The target is a bacterial DUF86 domain-containing protein.

Target (residues unprefixed): MSERKDSEFVEDVREAIRRISVYTERMNYDAFLADIKTQDAVTRNLEIIGEAVKNLSPELRQLHPDVPWRSMAGVRDRLIHDYFGVNLDIIWEIISNELPKLVEPLERILEEARAE

Starting antibody Fv (heavy chain H:, light chain L:, each numbered sequentially): VH: EVQLLESGGGLVQPGGSLRLSCAASGFIIRDFEMSWVRQAPGKGLEWVSSIAGRRDDTYYADSVKGRFTISRDNSKNTLYLQMNSLRAEDTAVYYCARIGIGTPDPEDRDDVWGQGTTVTVSS VL: QAVLTQPASLSASPGASASLTCTLRSGFNIDVFFLYWYQQKPGSPPQYLLRYFLFSDKQQGSGVPSRFSGSKDASANAGILLISGLQSEDEADYYCMILDNYDWVFGGGTKLTVL

Co-folded model of the target and the binder:
């Protein structure tokens, strides 16, 4: 009867970004390249992000066209497709430069959901 | 201040060999993915080869696999391309490039290209 | 094999906008690649303009005017370079590129003429 709400999936994305930040907060690039455990944890959370975005309603995505929903969903497909040769330079660029920019738009969406 | 300067181009006969160099200044070459890209006269850009930043992994376009070898000498801050078994279709301007992805310093996110060195393969 | 296709030429008037397309072969999804754009003037090396994955306006090269912007059109499976307020110095060849894991895949280039 009940289905998960869009806000719950957006919360999943926010939490995954937060976890990635915590896992890497005192790491430079060299440390990341040497730390297979952290690489696996980051990869898992990128998969969570992509899956959560794929479950969002078209209506939510249309209300927030400034958020790059399609590219966020594609991160998961990229990771699955590249199983034998994940480019860690691409992963590091995504987590260090791209994902942090999503925090504010996602918080805005969650604040709007709470005000309803 | 960040610069790449290619050298070692010239005229060579088919089947011959040539070694290109790319001297880097203003950054540490070991920290970045470094690439060779070529452009035949009147044609578009074609990727040739890359070497990973912080690692020795190397990658090649199918058209050059088995004939070309990319390498770097971190003590000289210099990238190399060893070209063997040269063919007429290898005639091009060869550019050295630094790609600004996966870098240790966020301020180094620009791609940087050298001025190029010309290789002519002709009998 | 990932293949990028660009129109060979495009003409536009000074002050107008130009929309340069870079179409990725079907079977590949443009949304999962970093998309790069380069400008090349005759006799010069390529110059980096911008790259786009999640946020195009945050990855412009140093000294690149804000009138250059990038986007993706998922319905066309294409990257787009938009140049607004065209100036005569914008006349050049423009190349798109995707980074396919470790491989660079270039488009064939578009010659932009400003008349």

All structures and binding outcomes here are computed predictions, and none comes from an experiment.

What does L:L54D+L:F55I do? L:Leu54 rests against the target's Pro68, Ser71 and Glu98, and L:Phe55 against Pro68, Lys101 and Leu102.

Prediction: The mutant badly underperforms the start in silico, with no reliable binding pose. Aspartate near Glu98 may be repelled, and isoleucine may cover less surface than the ring.

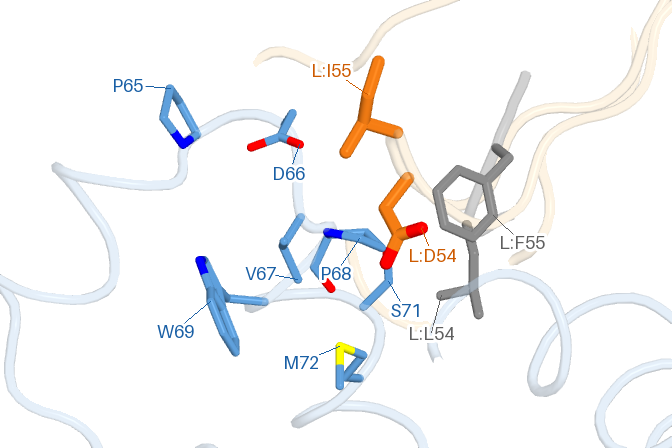
L:L54D+L:F55I overlaid on the earlier pose near Pro68 and Ser71, with old side chains gray, new ones orange and target residues blue. The close-ups each come from a single predicted structure, whose polar contacts are dashed; the description keeps to bonds found in a majority of the models.

How about H:A52S+H:R54G+H:P104T? H:Ala52 has no steady contact, H:Arg54 salt-bridges Asp30 and leans on Tyr29 and Leu33, and H:Pro104 touches Tyr29.

Prediction: Computed binding is about level, so the start remains the running best. The glycine and threonine only graze the target. H:Arg55 trades its Asp89 salt bridge for contact with Leu33, while new backbone hydrogen bonds (H:Thr103 to Asn97, L:Phe55 to Glu98) may offset the losses.

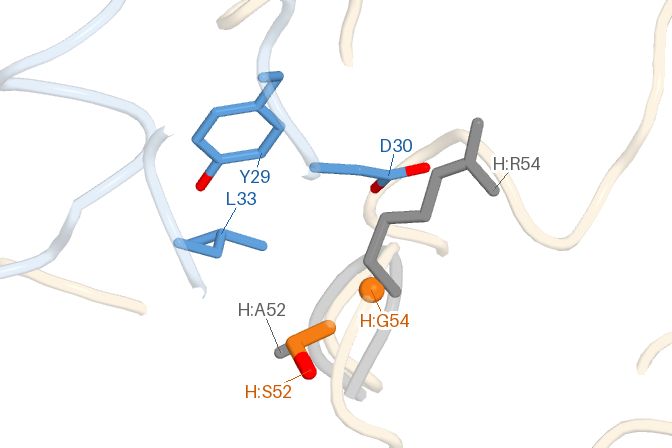
H:A52S+H:R54G beside Tyr29, Asp30 and Leu33.

What comes of L:R51Y+L:L54Q? The framework residue L:Arg51 salt-bridges Glu93, and L:Leu54 meets Pro68, Ser71 and Glu98.

Prediction: The pair is computed to be strongly unfavorable. No dependable pose emerges, perhaps because tyrosine cannot replace the positive charge and glutamine makes a nonpolar contact polar.

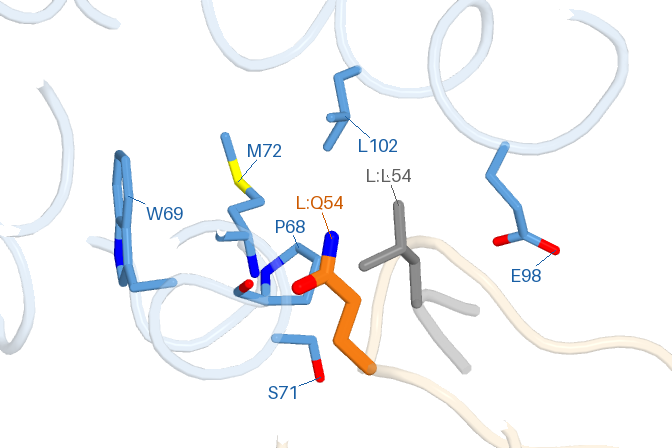
L:L54Q overlaid on the earlier pose near Pro68, Ser71 and Glu98.

What about H:R54G alone, removing the side chain that meets Tyr29, Asp30 and Leu33?

Prediction: It underperforms by a wide margin in silico, leaving the pose uncertain. The arginine's charge and reach seem to matter, and H:A52S+H:P104T apparently compensated for their loss earlier.

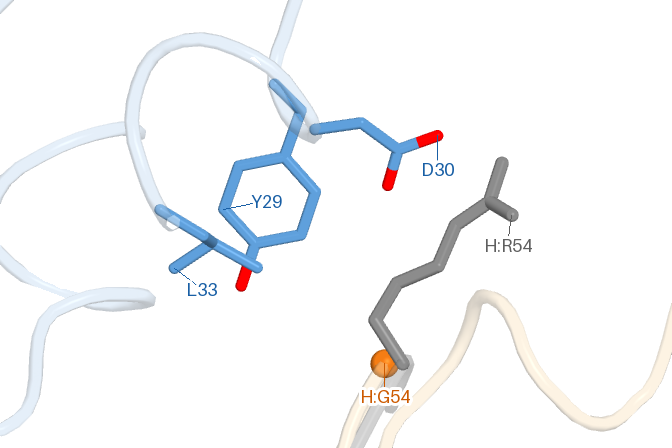
H:R54G overlaid on the earlier pose near Tyr29, Asp30 and Leu33.

How does H:R55L+L:L54I+L:F55T fare? H:Arg55 pairs with Asp89, while L:Leu54 and L:Phe55 sit around Pro68.

Prediction: This set is computed to be very unfavorable, with no trustworthy pose. Losing the salt bridge, reshaping the leucine or removing the ring could each be responsible.

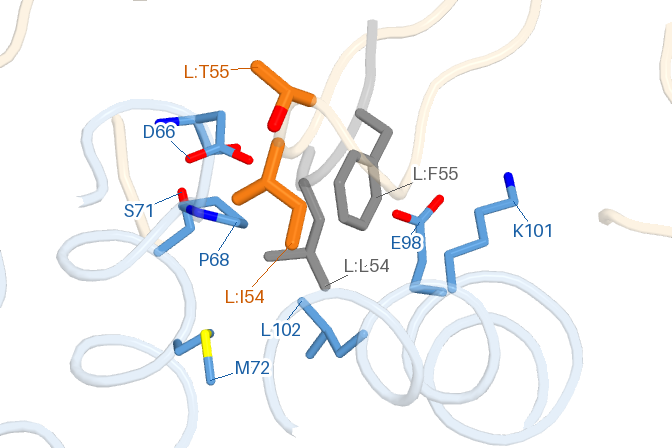
L:L54I+L:F55T overlaid on the earlier pose near Pro68, Glu98 and Leu102.

What happens with H:G102R? This CDR-H3 glycine just brushes Tyr29, Asp89, Trp92 and Glu93.

Prediction: The mutant severely underperforms in silico and cannot be placed reliably. Despite the nearby acids, arginine may be too bulky, or the loop may need glycine's flexibility.

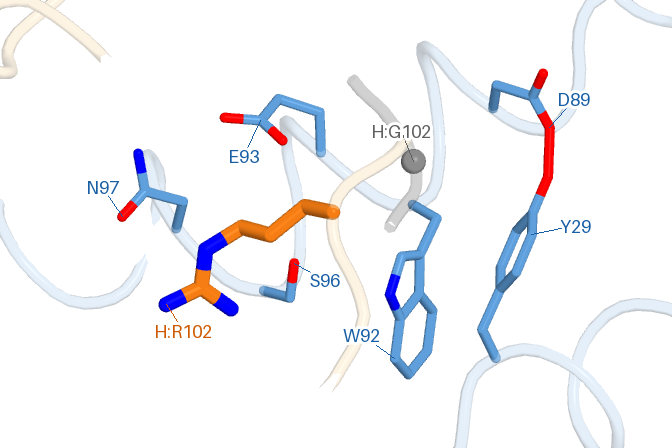
H:G102R among Tyr29, Asp89, Trp92 and Glu93.

And H:I28T+H:R54G+H:T103Q+H:P104D? H:Ile28 has no lasting contact, H:Arg54 pairs with Asp30, H:Thr103 skims Tyr29 and Trp92, and H:Pro104 rests on Tyr29.

Prediction: Together they are computed to be highly unfavorable, and the pose is unresolved. These companion changes apparently cannot cover for the missing H:Arg54, and may add costs of their own.

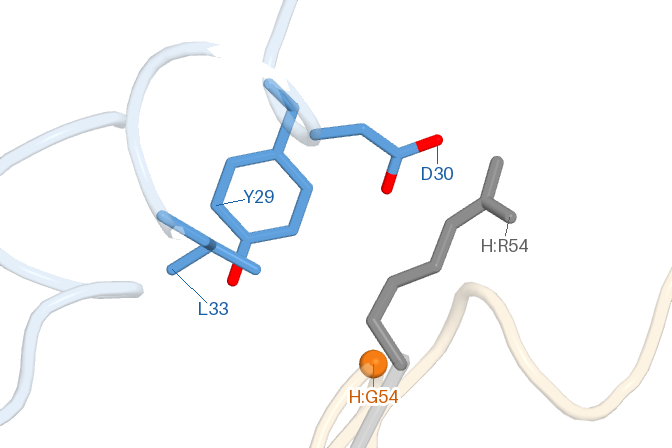
H:R54G superimposed on the earlier pose beside Tyr29, Asp30 and Leu33.

Where does L:F33D+L:R51N+L:F53Q lead? L:Phe33 lies against Arg78, L:Arg51 pairs with Glu93, and L:Phe53 covers Val75, Ile94 and Glu98.

Prediction: In silico it underperforms heavily, without a credible pose. Giving up two rings and a salt bridge at once probably removes too much of the interface.

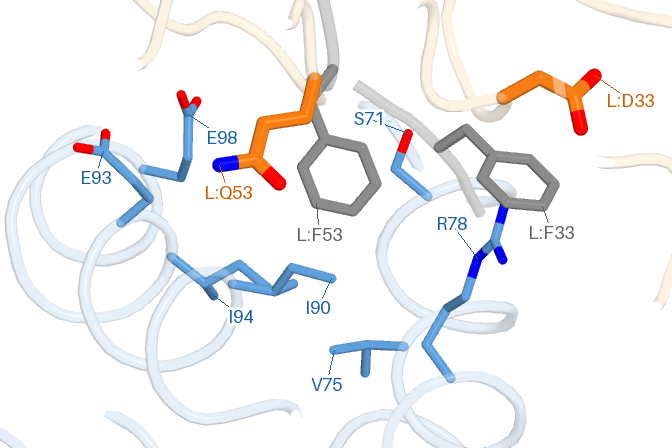
L:F33D+L:F53Q with Val75, Arg78, Ile94 and Glu98.

What follows from H:R109A+L:D31S+L:F34H+L:F53Y? H:Arg109 salt-bridges Glu93, L:Asp31 salt-bridges Arg70, and both phenylalanines touch Ile94.

Prediction: The combination is computed to be sharply unfavorable, with no convincing pose. Two charge pairs vanish as two rings become more polar, so the cause cannot be isolated.

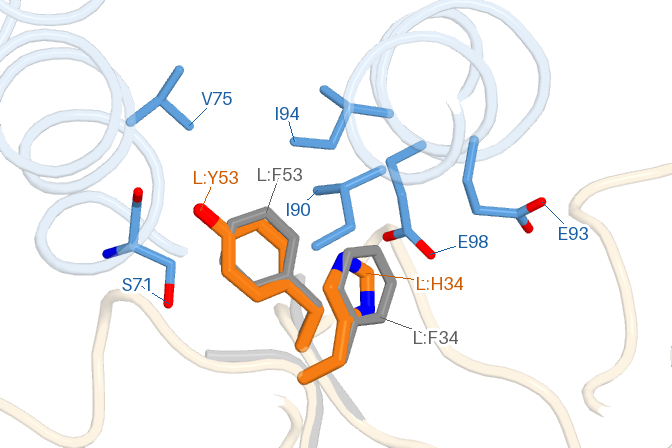
L:F34H+L:F53Y overlaid on the earlier pose near Ile90, Ile94 and Glu98.

How about L:R51K+L:F55E+L:L99V+L:Y102V? The original residues meet, respectively, Glu93, the Pro68 and Leu102 patch, Ile90 and Asn87.

Prediction: This mutant greatly underperforms in silico, and its placement is unreliable. Lysine keeps the charge, but glutamate beside a nonpolar patch and two smaller valines plausibly weaken packing.

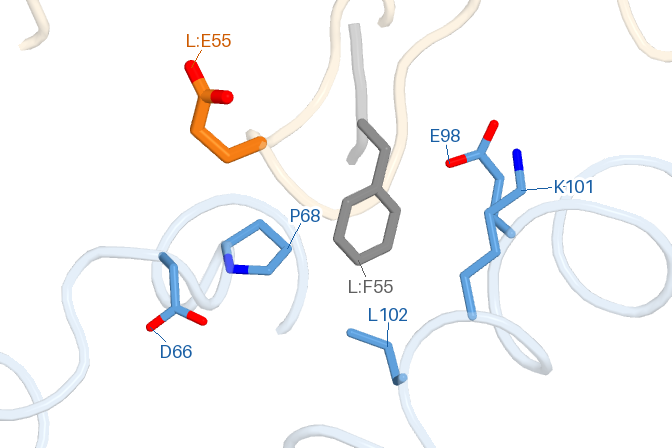
L:F55E overlaid on the earlier pose near Pro68, Lys101 and Leu102.

What does L:F33Y+L:S56T do? L:Phe33 lies against Arg78, and L:Ser56 has no steady contact.

Prediction: It outperforms the start in silico and becomes the running best. The tyrosine keeps the Arg78 contact, and the threonine makes none that lasts. Elsewhere, L:Asn101 gains a hydrogen bond to Arg78 and loses one to Asn87, while L:Phe34 reaches Glu98, so the benefit may be indirect.

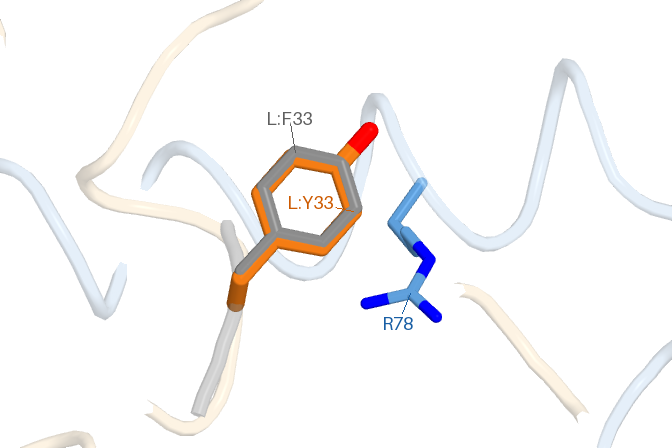
L:F33Y beside Arg78.

On that background, what about H:G102L? The glycine still only skims Tyr29, Asp89, Trp92 and Glu93.

Prediction: The change is computed to be unfavorable and is dropped. Leucine gains a backbone hydrogen bond to Trp92 and touches Glu93, Ser96 and Asn97, but H:Arg55 loses Asp89 and Leu33. Added bulk may displace neighboring contacts.

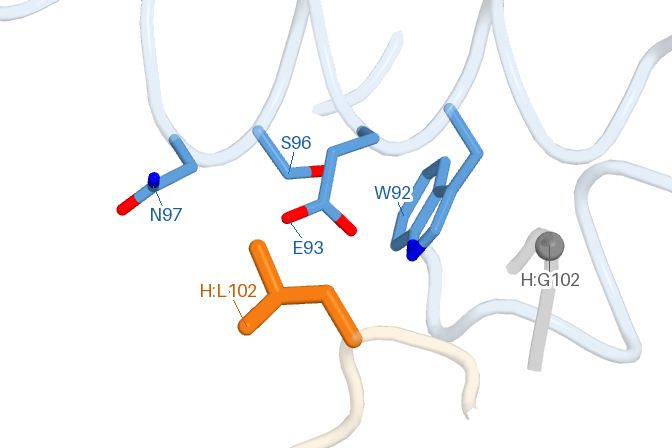
H:G102L near Trp92, Glu93 and Asn97, with the earlier binder overlaid on the new pose.

How does H:E33R+H:G102T+H:R109Y+L:Y102E fare? H:Glu33 sits near the like-charged Asp89, H:Gly102 grazes the target, H:Arg109 pairs with Glu93, and L:Tyr102 rests on Asn87.

Prediction: It roughly ties in silico, and the running best stands. H:Arg33 salt-bridges Asp89, and H:Thr102 hydrogen-bonds Trp92, Glu93 and Asn97. These gains seem to be canceled by losing the H:Arg55 and H:Arg109 salt bridges and the packing against Asn87.

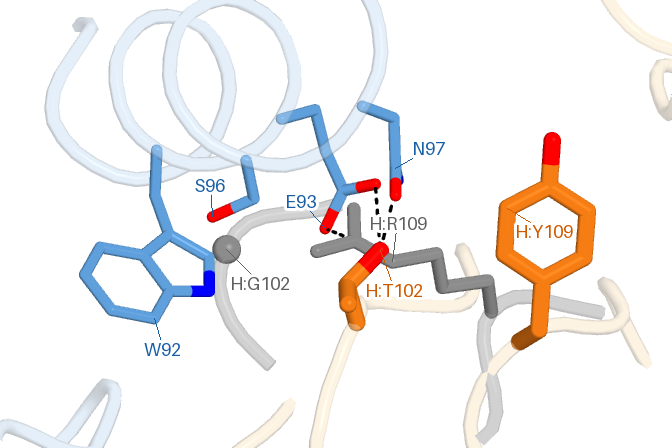
H:G102T+H:R109Y near Glu93 and Asn97, with the earlier binder overlaid on the new pose.

What comes of H:E33I+H:G53S+L:F34Y? H:Glu33 faces Asp89, H:Gly53 brushes Leu33, and L:Phe34 touches Ile90, Glu93, Ile94 and Glu98.

Prediction: The trio is computed to be favorable and is carried forward. H:Ile33 rests against Asp89, H:Ser53 hydrogen-bonds it, and L:Tyr34 hydrogen-bonds Glu98. H:Arg30 gains a salt bridge to Asp30, though L:Arg51 loses its own to Glu93. Relieving repulsion and offering hydroxyls to acids probably help, but their shares cannot be separated.

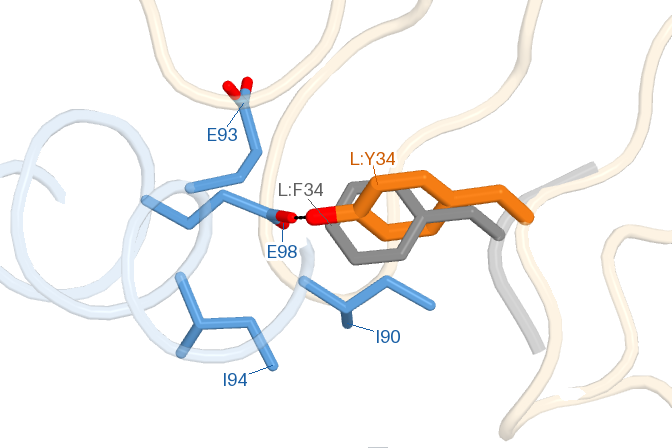
L:F34Y with Ile90, Glu93, Ile94 and Glu98.

What happens with L:F53D? In the running best, this phenylalanine touches only Glu98.

Prediction: The mutant outperforms the running best in silico and replaces it. The aspartate's own contacts do not explain this, since it sits beside the like-charged Glu98. The gain may be indirect, as L:Arg51 recovers its Glu93 salt bridge and L:Asn101 adds a hydrogen bond to Asn87.

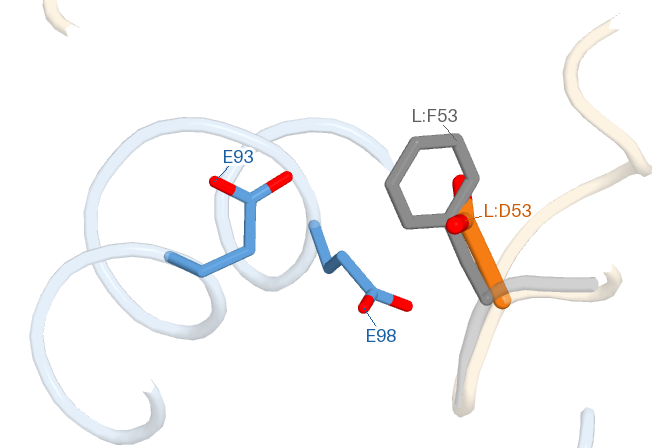
L:F53D near Glu93 and Glu98.

What about H:T103Q+H:D108E+L:N29D+L:D57G? H:Thr103 skims Glu93 and Asn97, L:Asn29 hydrogen-bonds Arg70, and neither original aspartate has a steady contact.

Prediction: Computed to be favorable as a group, all four are kept. L:Asp29 salt-bridges Arg70, H:Gln103 makes a backbone hydrogen bond to Asn97, and the other two make no lasting contact. L:Thr56 gains a hydrogen bond to Glu98, while H:Arg109 loses its Glu93 salt bridge. The new polar contacts plausibly outweigh that loss.

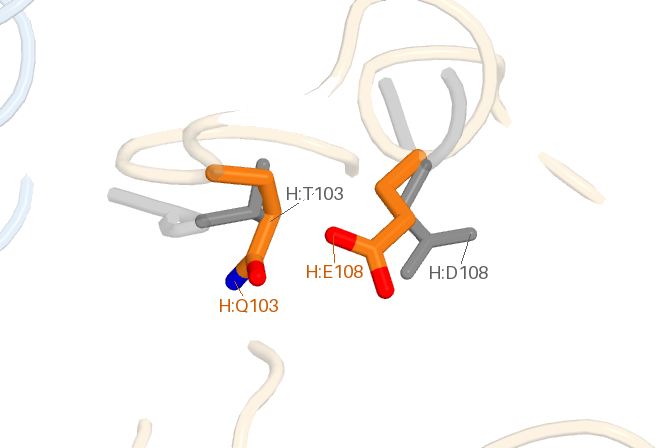
H:T103Q+H:D108E, with no target residue close enough to be drawn.

This mutant is the overall best. It far outperforms the start in silico and has a confidently modeled interface. It carries H:E33I+H:G53S+H:T103Q+H:D108E and L:N29D+L:F33Y+L:F34Y+L:F53D+L:S56T+L:D57G.

Final design: VH: EVQLLESGGGLVQPGGSLRLSCAASGFIIRDFIMSWVRQAPGKGLEWVSSIASRRDDTYYADSVKGRFTISRDNSKNTLYLQMNSLRAEDTAVYYCARIGIGQPDPEERDDVWGQGTTVTVSS VL: QAVLTQPASLSASPGASASLTCTLRSGFDIDVYYLYWYQQKPGSPPQYLLRYDLFTGKQQGSGVPSRFSGSKDASANAGILLISGLQSEDEADYYCMILDNYDWVFGGGTKLTVL

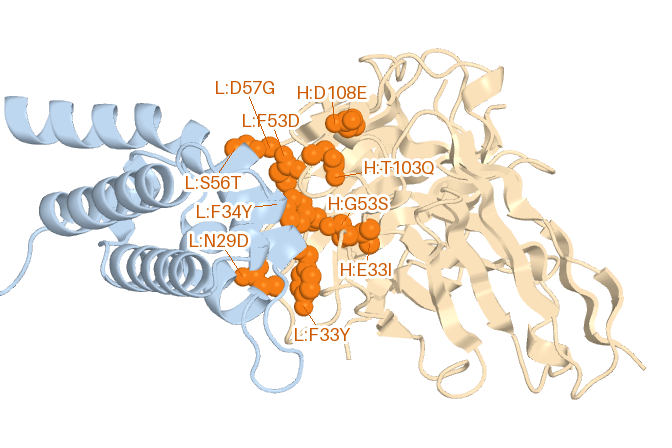
The whole final complex, with the target pale blue, the binder pale orange and changed side chains as orange spheres.

So what does this target want? The predictions favor a nonpolar anchor surrounded by polar partners. In the best design, L:Phe55 lies among Pro68, Met72, Val75, Ile94, Leu99 and Leu102, with L:Leu54 against Ile94. Every mutant replacing either fares far worse in silico, although neither is changed alone.

Around that anchor, the predictions favor arginines at H:30 and H:54 for Asp30, at H:55 for Asp89 and at L:51 for Glu93. Aspartates at L:29 and L:31 suit Arg70, and an aromatic ring at L:33 suits Arg78. Hydroxyls at H:53 and L:102 serve Asp89, alongside a nonpolar H:33, while those at L:34 and L:56 serve Glu98.

The predictions argue against bulky residues at H:102, removing H:Arg54 without compensation, and stripping several rings and salt bridges together. Charge matching is only a guide: aspartate at L:53 is favored beside two acids, at least once the ring it replaces has little left to touch.